# Side-chain swaps in a nanobody designed against a DUF7742 protein

The target was a DUF7742 domain-containing protein from Rhodobacterales, and the sequence used may represent a single domain. The binding site comprised a largely hydrophobic helical face and the loops around it.

Target sequence: MRPVQLADLEIAARVVAAQPAPARRAMVKLLCDQADMADIYRLGCGLAHPKFGTGTLMSAAMKHPQPVKPATSEPAFLTSLALLCAHLGGITPVDM

Starting nanobody (VHH): EVQLVESGGGLVQAGGSLRLSCVASGIKLYNSFSAWYRQPPGNERDWVATIYGDDIFYADSVKGRFTVSRDNAKNTLYLQMNSLEPEDTATYYCWDFFEAIWGQGTLVTVSS

The predicted pose of the binder on its target:
């Protein structure tokens, strides 16, 4: 995927936090994989991926259902942000 | 091409039941990461339920009334809706996380 910026993390963490807690790790991996596929696609043909965006984490996350209401709790957002950062840093989270 | 097609919507009286279907083509729904959403008239699209593997999660407003199930042989996700209320009136959508696609929706109208 293209370099991750703070705005990418905020948008992706909201999408991840909207998922039930047991599905959040899978959602983190999925968003990152979709951003990677879109980046490879863009590098190969110069176009945005029709499903997964432009190769940024934000553009992949924006393809998913956005929360209808603000995030229901700050802990859910913070936990989701931590899962994203751990995944991107290659760190296995302890007790997350 | 991957497609999701919802069906089973219609008009029902309050207290009634309906079963919605989401038929997938181009993908297999076993090990699915999928969801039901609904859009009430003039409102935002709301989360109803998520299926992830064998686990199913529900919005508080539908718990105990709605049940999600999957038939792998028919490649179909179901939403059984019981004890329907006028507030359940919406267009119901199937969503697949892996393919990032929506179905076309099916309209459910609950009359008082």
């Amino acid at each position: 995927m293209r370099p991750v910026q703070l705005a990418d993390l905020e948008i992706a963490a909201r999408v991840v936090a909207a998922q039930p807690a047991p599905a959040r790790r899978a959602m983190v991996k999925l968003l990152c994989d979709q951003a990677d596929m879109a980046d490879i696609y863009r590098l190969g043909c110069g176009l945005a991926h029709p499903k997964f965006g432009t190769g940024t984490l934000m553009s992949a996350a924006m393809k998913h259902p956005q929360p209808v209401k603000p995030a229901t709790s700050e802990p859910a957002f913070l936990t989701s942000l931590a899962l994203l950062c751990a995944h991107l840093g290659g760190i296995t989270p302890v007790d997350m | 091409e991957v497609q999701l097609v919802e069906s089973g919507g219609g008009l029902v009286q309050a207290g009634g039941s309906l079963r919605l279907s989401c038929v997938a083509s181009g993908i297999k729904l076993y090990n699915s990461f999928s969801a039901w959403y609904r859009q009430p008239p003039g409102n935002e699209r709301d989360w109803v339920a998520t299926i992830y593997g064998d686990d199913i999660f529900y919005a508080d407003s539908v718990k105990g009334r709605f049940t999600v199930s999957r038939d792998n042989a028919k490649n179909t996700l179901y939403l059984q809706m019981n004890s329907l209320e006028p507030e359940d009136t919406a267009t119901y959508y199937c969503w697949d996380f892996f393919e990032a696609i929506w179905g076309q929706g099916t309209l459910v109208t609950v009359s008082s």

All complex structures were predicted, and effects on binding were inferred from their interface scores rather than measured. Numbering runs sequentially along each chain and follows no antibody scheme.

In the starting model, CDR1 lay against target Ala23, Met27 and Leu30, while CDR2 covered target Pro20, Pro22, Ala23 and Ala26. CDR3 reached target residues including Gln19, Gln34, Lys51, Phe52 and His64, and the framework met target Pro65 and Val68. Each design was made from, and compared with, the best sequence so far, termed the parent sequence. All swaps were in the binder.

## Phe33Leu and Tyr52Pro

Phe33 in CDR1 rested on target Ala23, Met27 and Leu30, and Tyr52 in CDR2 on target Ala23 and Ala26. Replacing them with leucine and proline was predicted to impair binding severely. The nanobody could no longer be placed reliably, perhaps because leucine covered less of the helix or proline distorted CDR2.

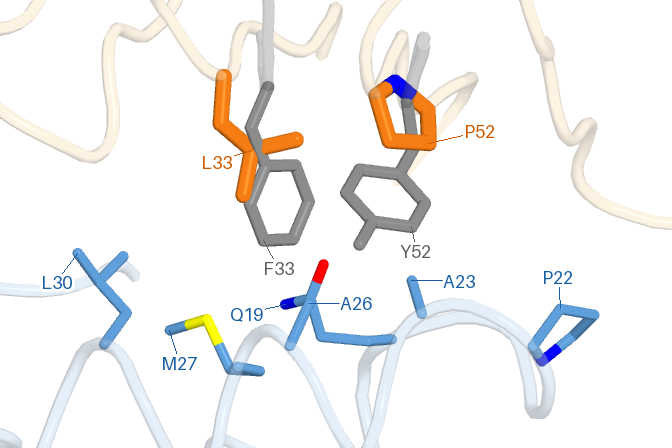
Phe33Leu and Tyr52Pro, with old side chains in gray, new ones in orange, and target residues including Ala23, Ala26, Met27 and Leu30 in blue. These views use one predicted model apiece and draw its polar contacts as dashes; only those that persist from model to model count as bonds in the text.

## Leu29Ile and Phe98Tyr

Leu29 in CDR1, which had no consistent target contact, became isoleucine. Phe98 in CDR3, which lay on target Leu30 and hydrogen-bonded through its backbone to target Gln34, became tyrosine. This design was superior by the score and became the parent sequence. Tyr98 kept both interactions, Ile29 stayed out of the interface, and binder Tyr52 lost target Ala23, so the contacts did not explain the gain.

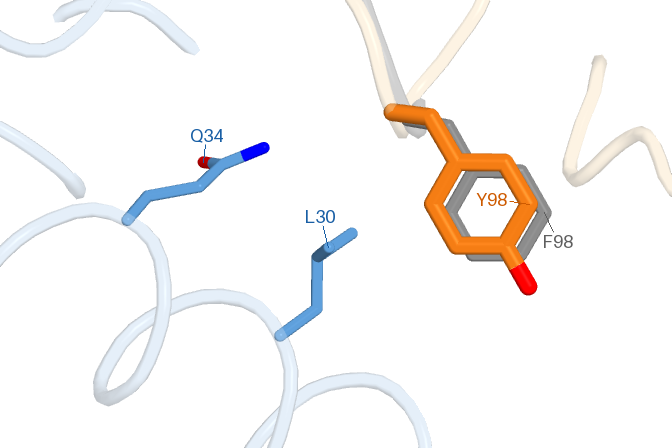
Phe98Tyr beside target Leu30 and Gln34.

## Phe33Thr and Tyr98Met

Threonine replaced Phe33, which now covered target Ala23, Ala26, Met27 and Leu30, and methionine replaced Tyr98 at target Leu30 and Gln34. The pair was expected to reduce affinity sharply, and no dependable complex emerged. Removing two rings from the same helical face may have left too little hydrophobic contact.

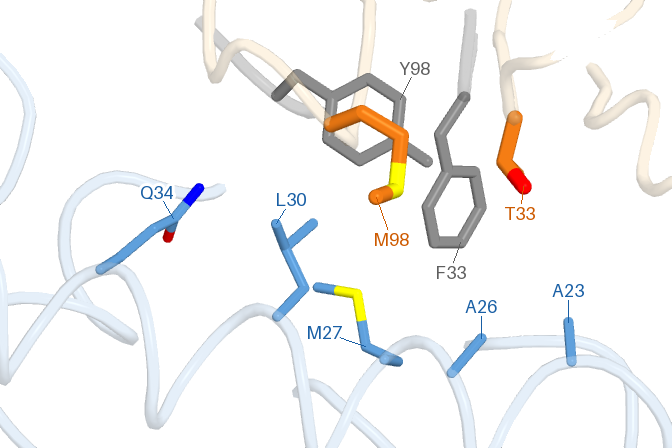
Phe33Thr and Tyr98Met with target Ala23, Ala26, Met27, Leu30 and Gln34.

## Phe57Glu and Tyr98Ser

Phe57 in CDR2, lying across target Pro20 and Pro22, was changed to glutamate, and Tyr98, on target Leu30, to serine. The result was inferior by the score. Glu57 touched only Pro20, while Ser98 kept the backbone bond to target Gln34 but lost Leu30. Among other shifts, binder Phe33 also left Leu30. Polar side chains probably suited these nonpolar surfaces less well than rings did.

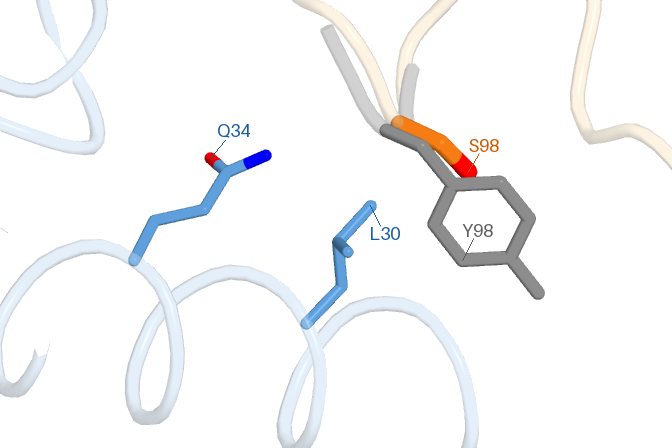
Tyr98Ser beside target Leu30 and Gln34.

## Thr50Ile and Phe97Val

Thr50 in CDR2 only grazed target Gln19 and Pro20. Phe97 in CDR3 sat among target Gln19, Met27 and His64, its backbone bonded to target Gln34. Swapping them for isoleucine and valine was predicted to be very harmful. The binding orientation became uncertain, possibly because valine could not fill the ring's space or isoleucine crowded the polar Gln19.

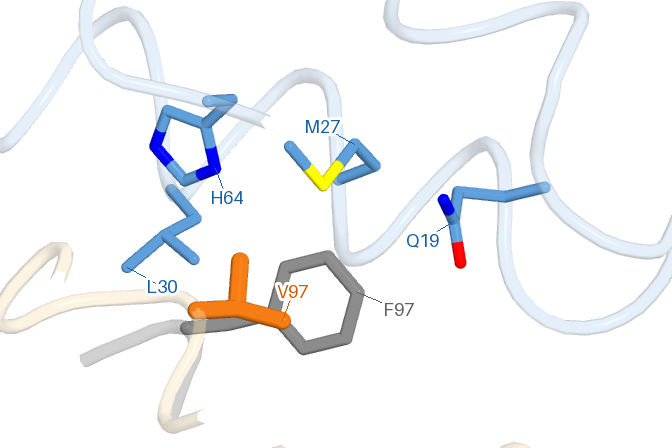
Phe97Val overlaid on the parent pose, with target Gln19, Met27, Leu30 and His64.

## Phe33Tyr and Tyr52Leu

Phe33, on target Ala23, Ala26, Met27 and Leu30, gained a hydroxyl, and Tyr52, on target Ala26, became leucine. These swaps were expected to hurt greatly. No credible binding mode remained. Burying a hydroxyl against nonpolar side chains could have been costly, although that effect was not isolated.

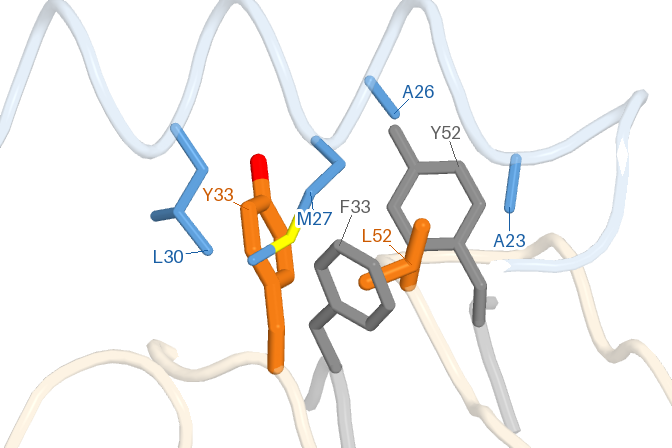
Phe33Tyr and Tyr52Leu with target Ala23, Ala26, Met27 and Leu30.

## Phe33Tyr and Phe57Met

Tyrosine again replaced Phe33 on the target helix, now with methionine in place of Phe57 over target Pro20 and Pro22. The design was far inferior by the score and lacked a well-defined placement. Suspicion fell on Tyr33, shared with the preceding design, though losing the ring at 57 may have contributed.

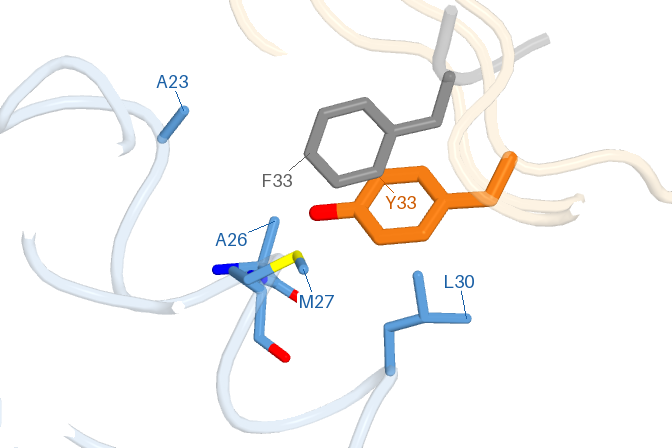
Phe33Tyr facing target Ala23, Ala26, Met27 and Leu30.

## Thr50Val and Ile101Asp

Valine replaced Thr50, at the margin of target Gln19 and Pro20, and aspartate replaced Ile101, a CDR3 residue with no stable target contact. Binding was predicted to be strongly impaired, and the complex was not modelled with confidence. The parent's contacts offered little explanation, but the lost hydroxyl or a charge that unsettled CDR3 might have mattered.

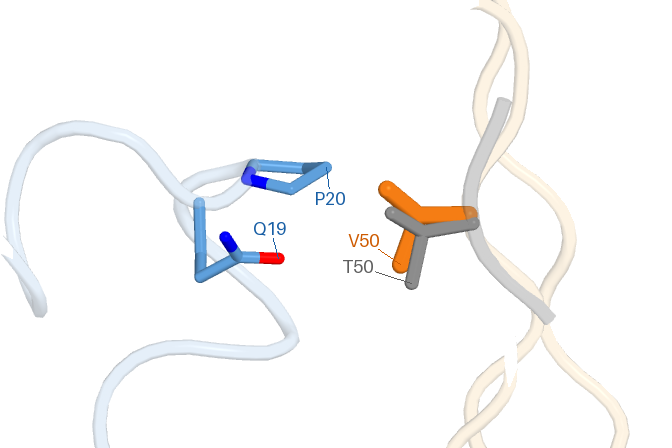
Thr50Val superimposed on the parent pose near target Gln19 and Pro20.

## Phe57Tyr and Ala100Val

Phe57, on target Pro20 and Pro22, became tyrosine, and Ala100 in CDR3, on target Phe52, became valine. The combination was expected to enhance affinity substantially, and both swaps were carried forward. Tyr57 retained both prolines, and Val100 reached target Lys63 as well as Phe52. Binder Tyr37 and Thr50 each gained a hydrogen bond to target Gln19, suggesting that the whole interface had settled more closely.

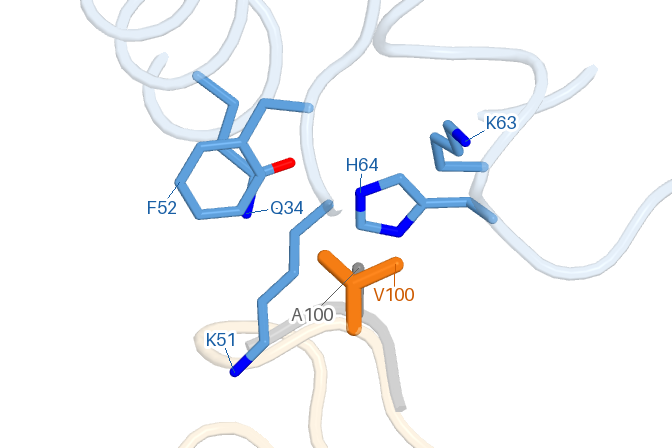
Ala100Val among target Gln34, Lys51, Phe52, Lys63 and His64.

## Ile56Thr and Phe97Tyr

Ile56 in CDR2 had no regular target partner, whereas Phe97 contacted target Gln19, Met27, Gln34 and His64. Changing them to threonine and tyrosine was predicted to be harmful. Tyr97 kept those contacts and added a hydrogen bond to Gln19, but binder Tyr37 and Thr50 lost theirs, and Thr50 also left target Pro20. One new bond appeared to have displaced two.

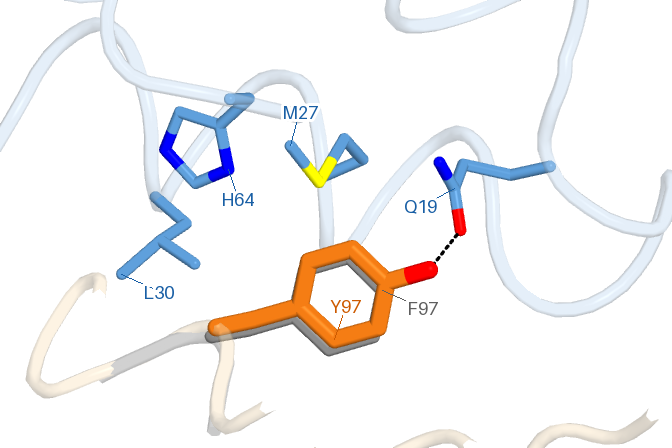
Phe97Tyr with target Gln19, Met27, Leu30 and His64.

## Phe97Ser and Val100Tyr

Serine replaced Phe97 between target Gln19, Met27 and His64, and tyrosine replaced Val100 against target Phe52 and Lys63. The swaps were expected to reduce affinity greatly, and the prediction gave no trustworthy arrangement. Serine probably left a cavity, while tyrosine may have been too bulky for the valine site.

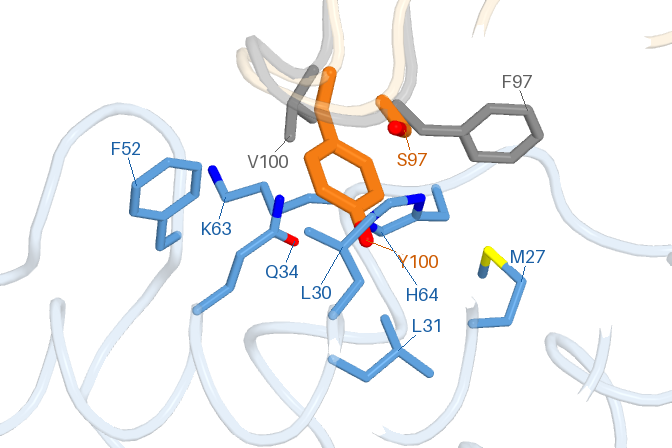
Phe97Ser and Val100Tyr overlaid on the parent pose, near target Met27, Gln34, Phe52, Lys63 and His64.

## Phe33Met and Ile101Asp

Phe33, here touching target Ala26, Met27 and Leu30, became methionine, and the noncontacting Ile101 became aspartate. By the score, this design was markedly inferior. Its position on the target was unresolved. Flexible methionine may have substituted poorly for a flat ring, but Asp101 had now accompanied two large losses and was also suspect.

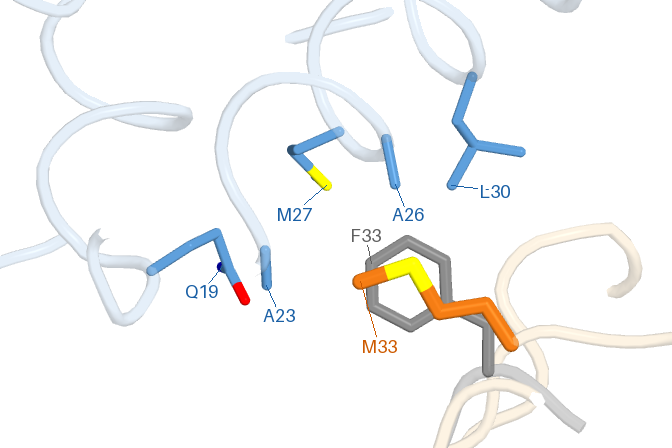
Phe33Met near target Gln19, Ala23, Ala26, Met27 and Leu30.

## Tyr52Val and Glu99Asp

Tyr52 leaned on target Ala26, and Glu99 in CDR3 formed a salt bridge with target Lys51. Shortening them to valine and aspartate was expected to hurt. Asp99 preserved the bridge, but Val52 only brushed target Ala23 and Ala26 and may have been too short. Binder Val100 gained target Lys51 and His64, while binder Tyr37 lost its bond to target Gln19.

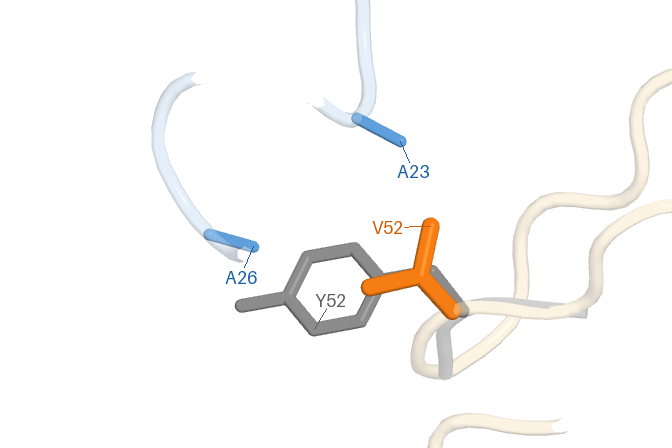
Tyr52Val opposite target Ala23 and Ala26.

## Phe33Ile and Thr50Ser

Isoleucine replaced Phe33 on target Ala26, Met27 and Leu30. Serine replaced Thr50, which bonded to target Gln19 and touched target Pro20. A severe impairment of binding was predicted, with no reliable docking geometry. Branched isoleucine may have fitted the helix poorly, and serine lacked a methyl group that could have supported packing.

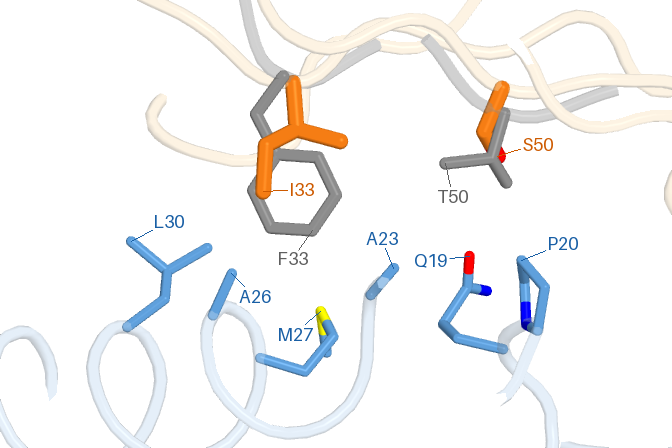
Phe33Ile and Thr50Ser superimposed on the parent pose, with target Gln19, Pro20, Ala26, Met27 and Leu30.

## Ser34Leu and Tyr52Leu

Leucine was placed at both Ser34, a CDR1 residue without lasting target contact, and Tyr52, which touched target Ala26. The design was predicted to improve binding and became the parent sequence. Leu52 engaged both target Ala23 and Ala26, plausibly reaching where valine had not. Leu34 made no consistent target contact, so any contribution from it was probably indirect. The result also pointed further to Tyr33 as the liability in the earlier Phe33Tyr and Tyr52Leu design.

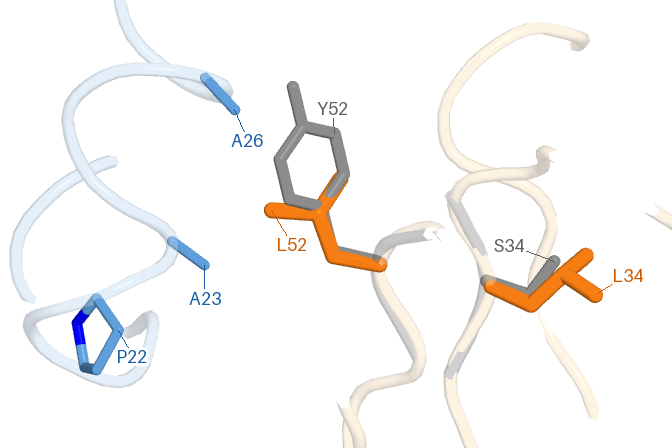
Ser34Leu and Tyr52Leu with target Pro22, Ala23 and Ala26.

## Thr50Asn and Phe97Tyr

Thr50, at target Gln19 and Pro20, became asparagine, and Phe97, against target Gln19, Met27 and His64, became tyrosine. Affinity was expected to fall. Both new residues hydrogen-bonded to Gln19, but binder Tyr37 no longer did. Asn50 also lost Pro20, and binder Phe33 lost target Ala26 and Met27. A hydroxyl at 97 again seemed to compete with the existing polar network.

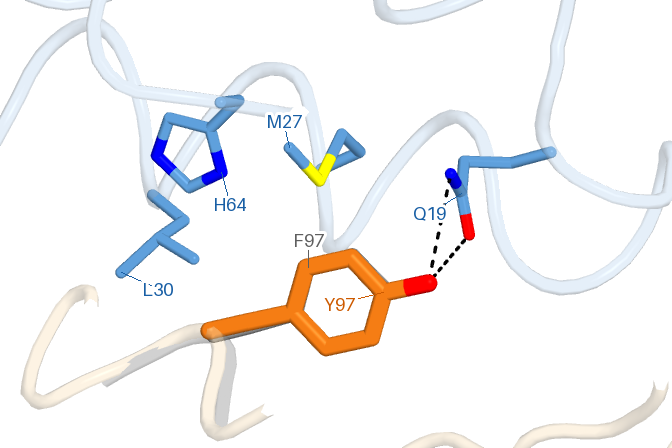
Phe97Tyr amid target Gln19, Met27, Leu30 and His64.

## Trp95Ser and Phe97Pro

Trp95 in CDR3 covered target His64 and Pro65, while Phe97 contacted target Gln19, Met27 and His64 and bonded to target Gln34. Their replacement by serine and proline was predicted to be highly harmful. No convincing complex was obtained. The loss of two large rings was a likely cause, and proline may also have reshaped the backbone facing Gln34.

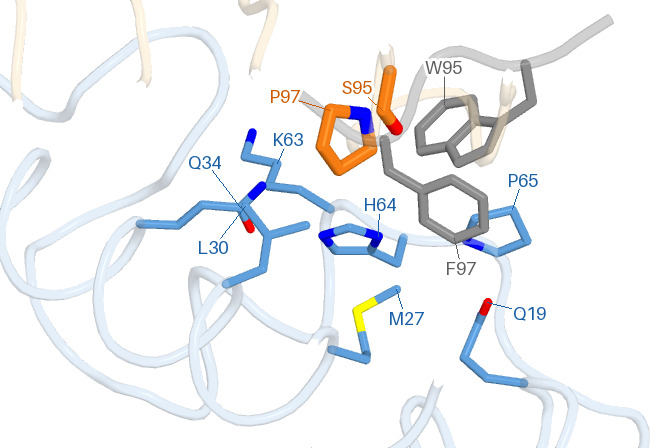
Trp95Ser and Phe97Pro near target Gln19, Met27, Gln34, His64 and Pro65.

## Tyr57Phe and Glu99Gln

Tyr57, over target Pro20 and Pro22, reverted to phenylalanine, and Glu99, paired with target Lys51, became glutamine. The swaps were predicted to be harmless but without clear benefit, so the parent sequence was retained. Phe57 held both prolines and Gln99 hydrogen-bonded to Lys51, although binder Thr50 lost its bond to target Gln19. Neither the hydroxyl nor the charge appeared essential, unless their effects cancelled.

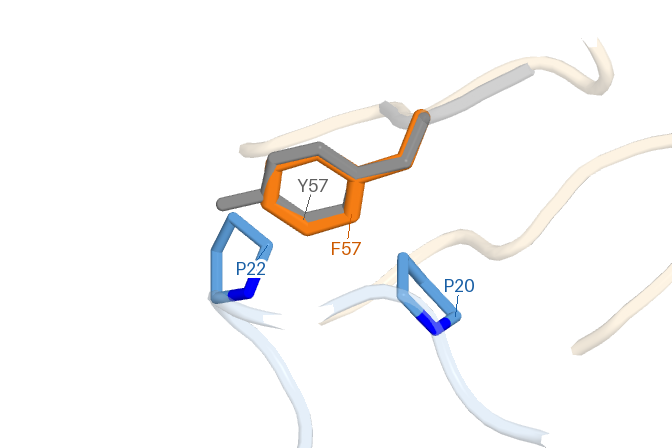
Tyr57Phe over target Pro20 and Pro22.

## Phe33Leu and Trp95Phe

Leucine replaced Phe33 on target Ala26, Met27 and Leu30, and phenylalanine replaced Trp95 on target His64 and Pro65. This design was inferior by the score. Leu33 merely skimmed Met27, and Phe95 kept only Pro65. Binder Leu52 lost Ala26, while binder Val100 gained His64. Both smaller side chains apparently underfilled their sites.

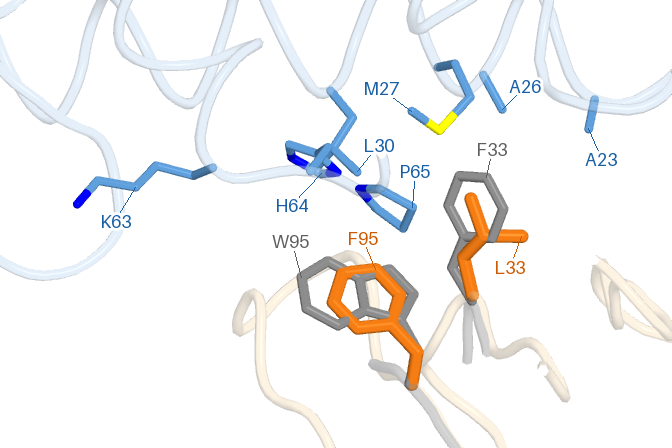
Phe33Leu and Trp95Phe with target Ala26, Met27, Leu30, His64 and Pro65.

## Final design

The best design carried Leu29Ile, Ser34Leu, Tyr52Leu, Phe57Tyr, Phe98Tyr and Ala100Val. It was far superior to the starting nanobody by the score, and its interface was predicted with confidence.

Final sequence: EVQLVESGGGLVQAGGSLRLSCVASGIKIYNSFLAWYRQPPGNERDWVATILGDDIYYADSVKGRFTVSRDNAKNTLYLQMNSLEPEDTATYYCWDFYEVIWGQGTLVTVSS

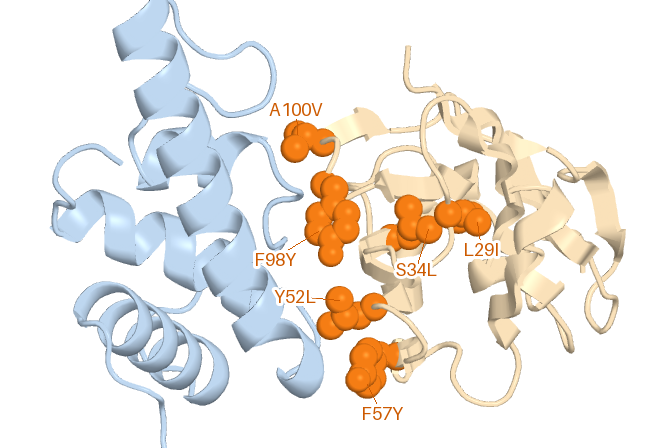
The final complex, with the target in pale blue, the binder in pale orange, and side chains that differ from the start as orange spheres.

## What the predictions favored for this target

Because swaps came in pairs, preferences at single positions remained inferences. The predictions favored an aromatic core in the binder: Phe33 on target Ala26, Met27 and Leu30, Phe97 among target Gln19, Met27 and His64, and Trp95 on target His64 and Pro65. Every design that altered one of these three was inferior by the score.

Around that core, the models favored leucine at binder position 52 against target Ala23 and Ala26, and valine at 100 against target Phe52 and Lys63. Either phenylalanine or tyrosine served at 57 over target Pro20 and Pro22. A ring also suited 98, on target Leu30, with the backbones of 97 and 98 bonded to target Gln34. Binder Tyr37 and Thr50 supplied hydrogen bonds to target Gln19, and glutamate or glutamine at 99 engaged target Lys51. Binder framework residues Trp47 and Trp102, never varied, covered target Pro20 and Pro65, respectively.

The predictions disfavored designs that shrank the core rings, added a hydroxyl at binder position 33 or 97, replaced Thr50, put proline at 52 or 97, or introduced an acidic side chain at 57 or 101.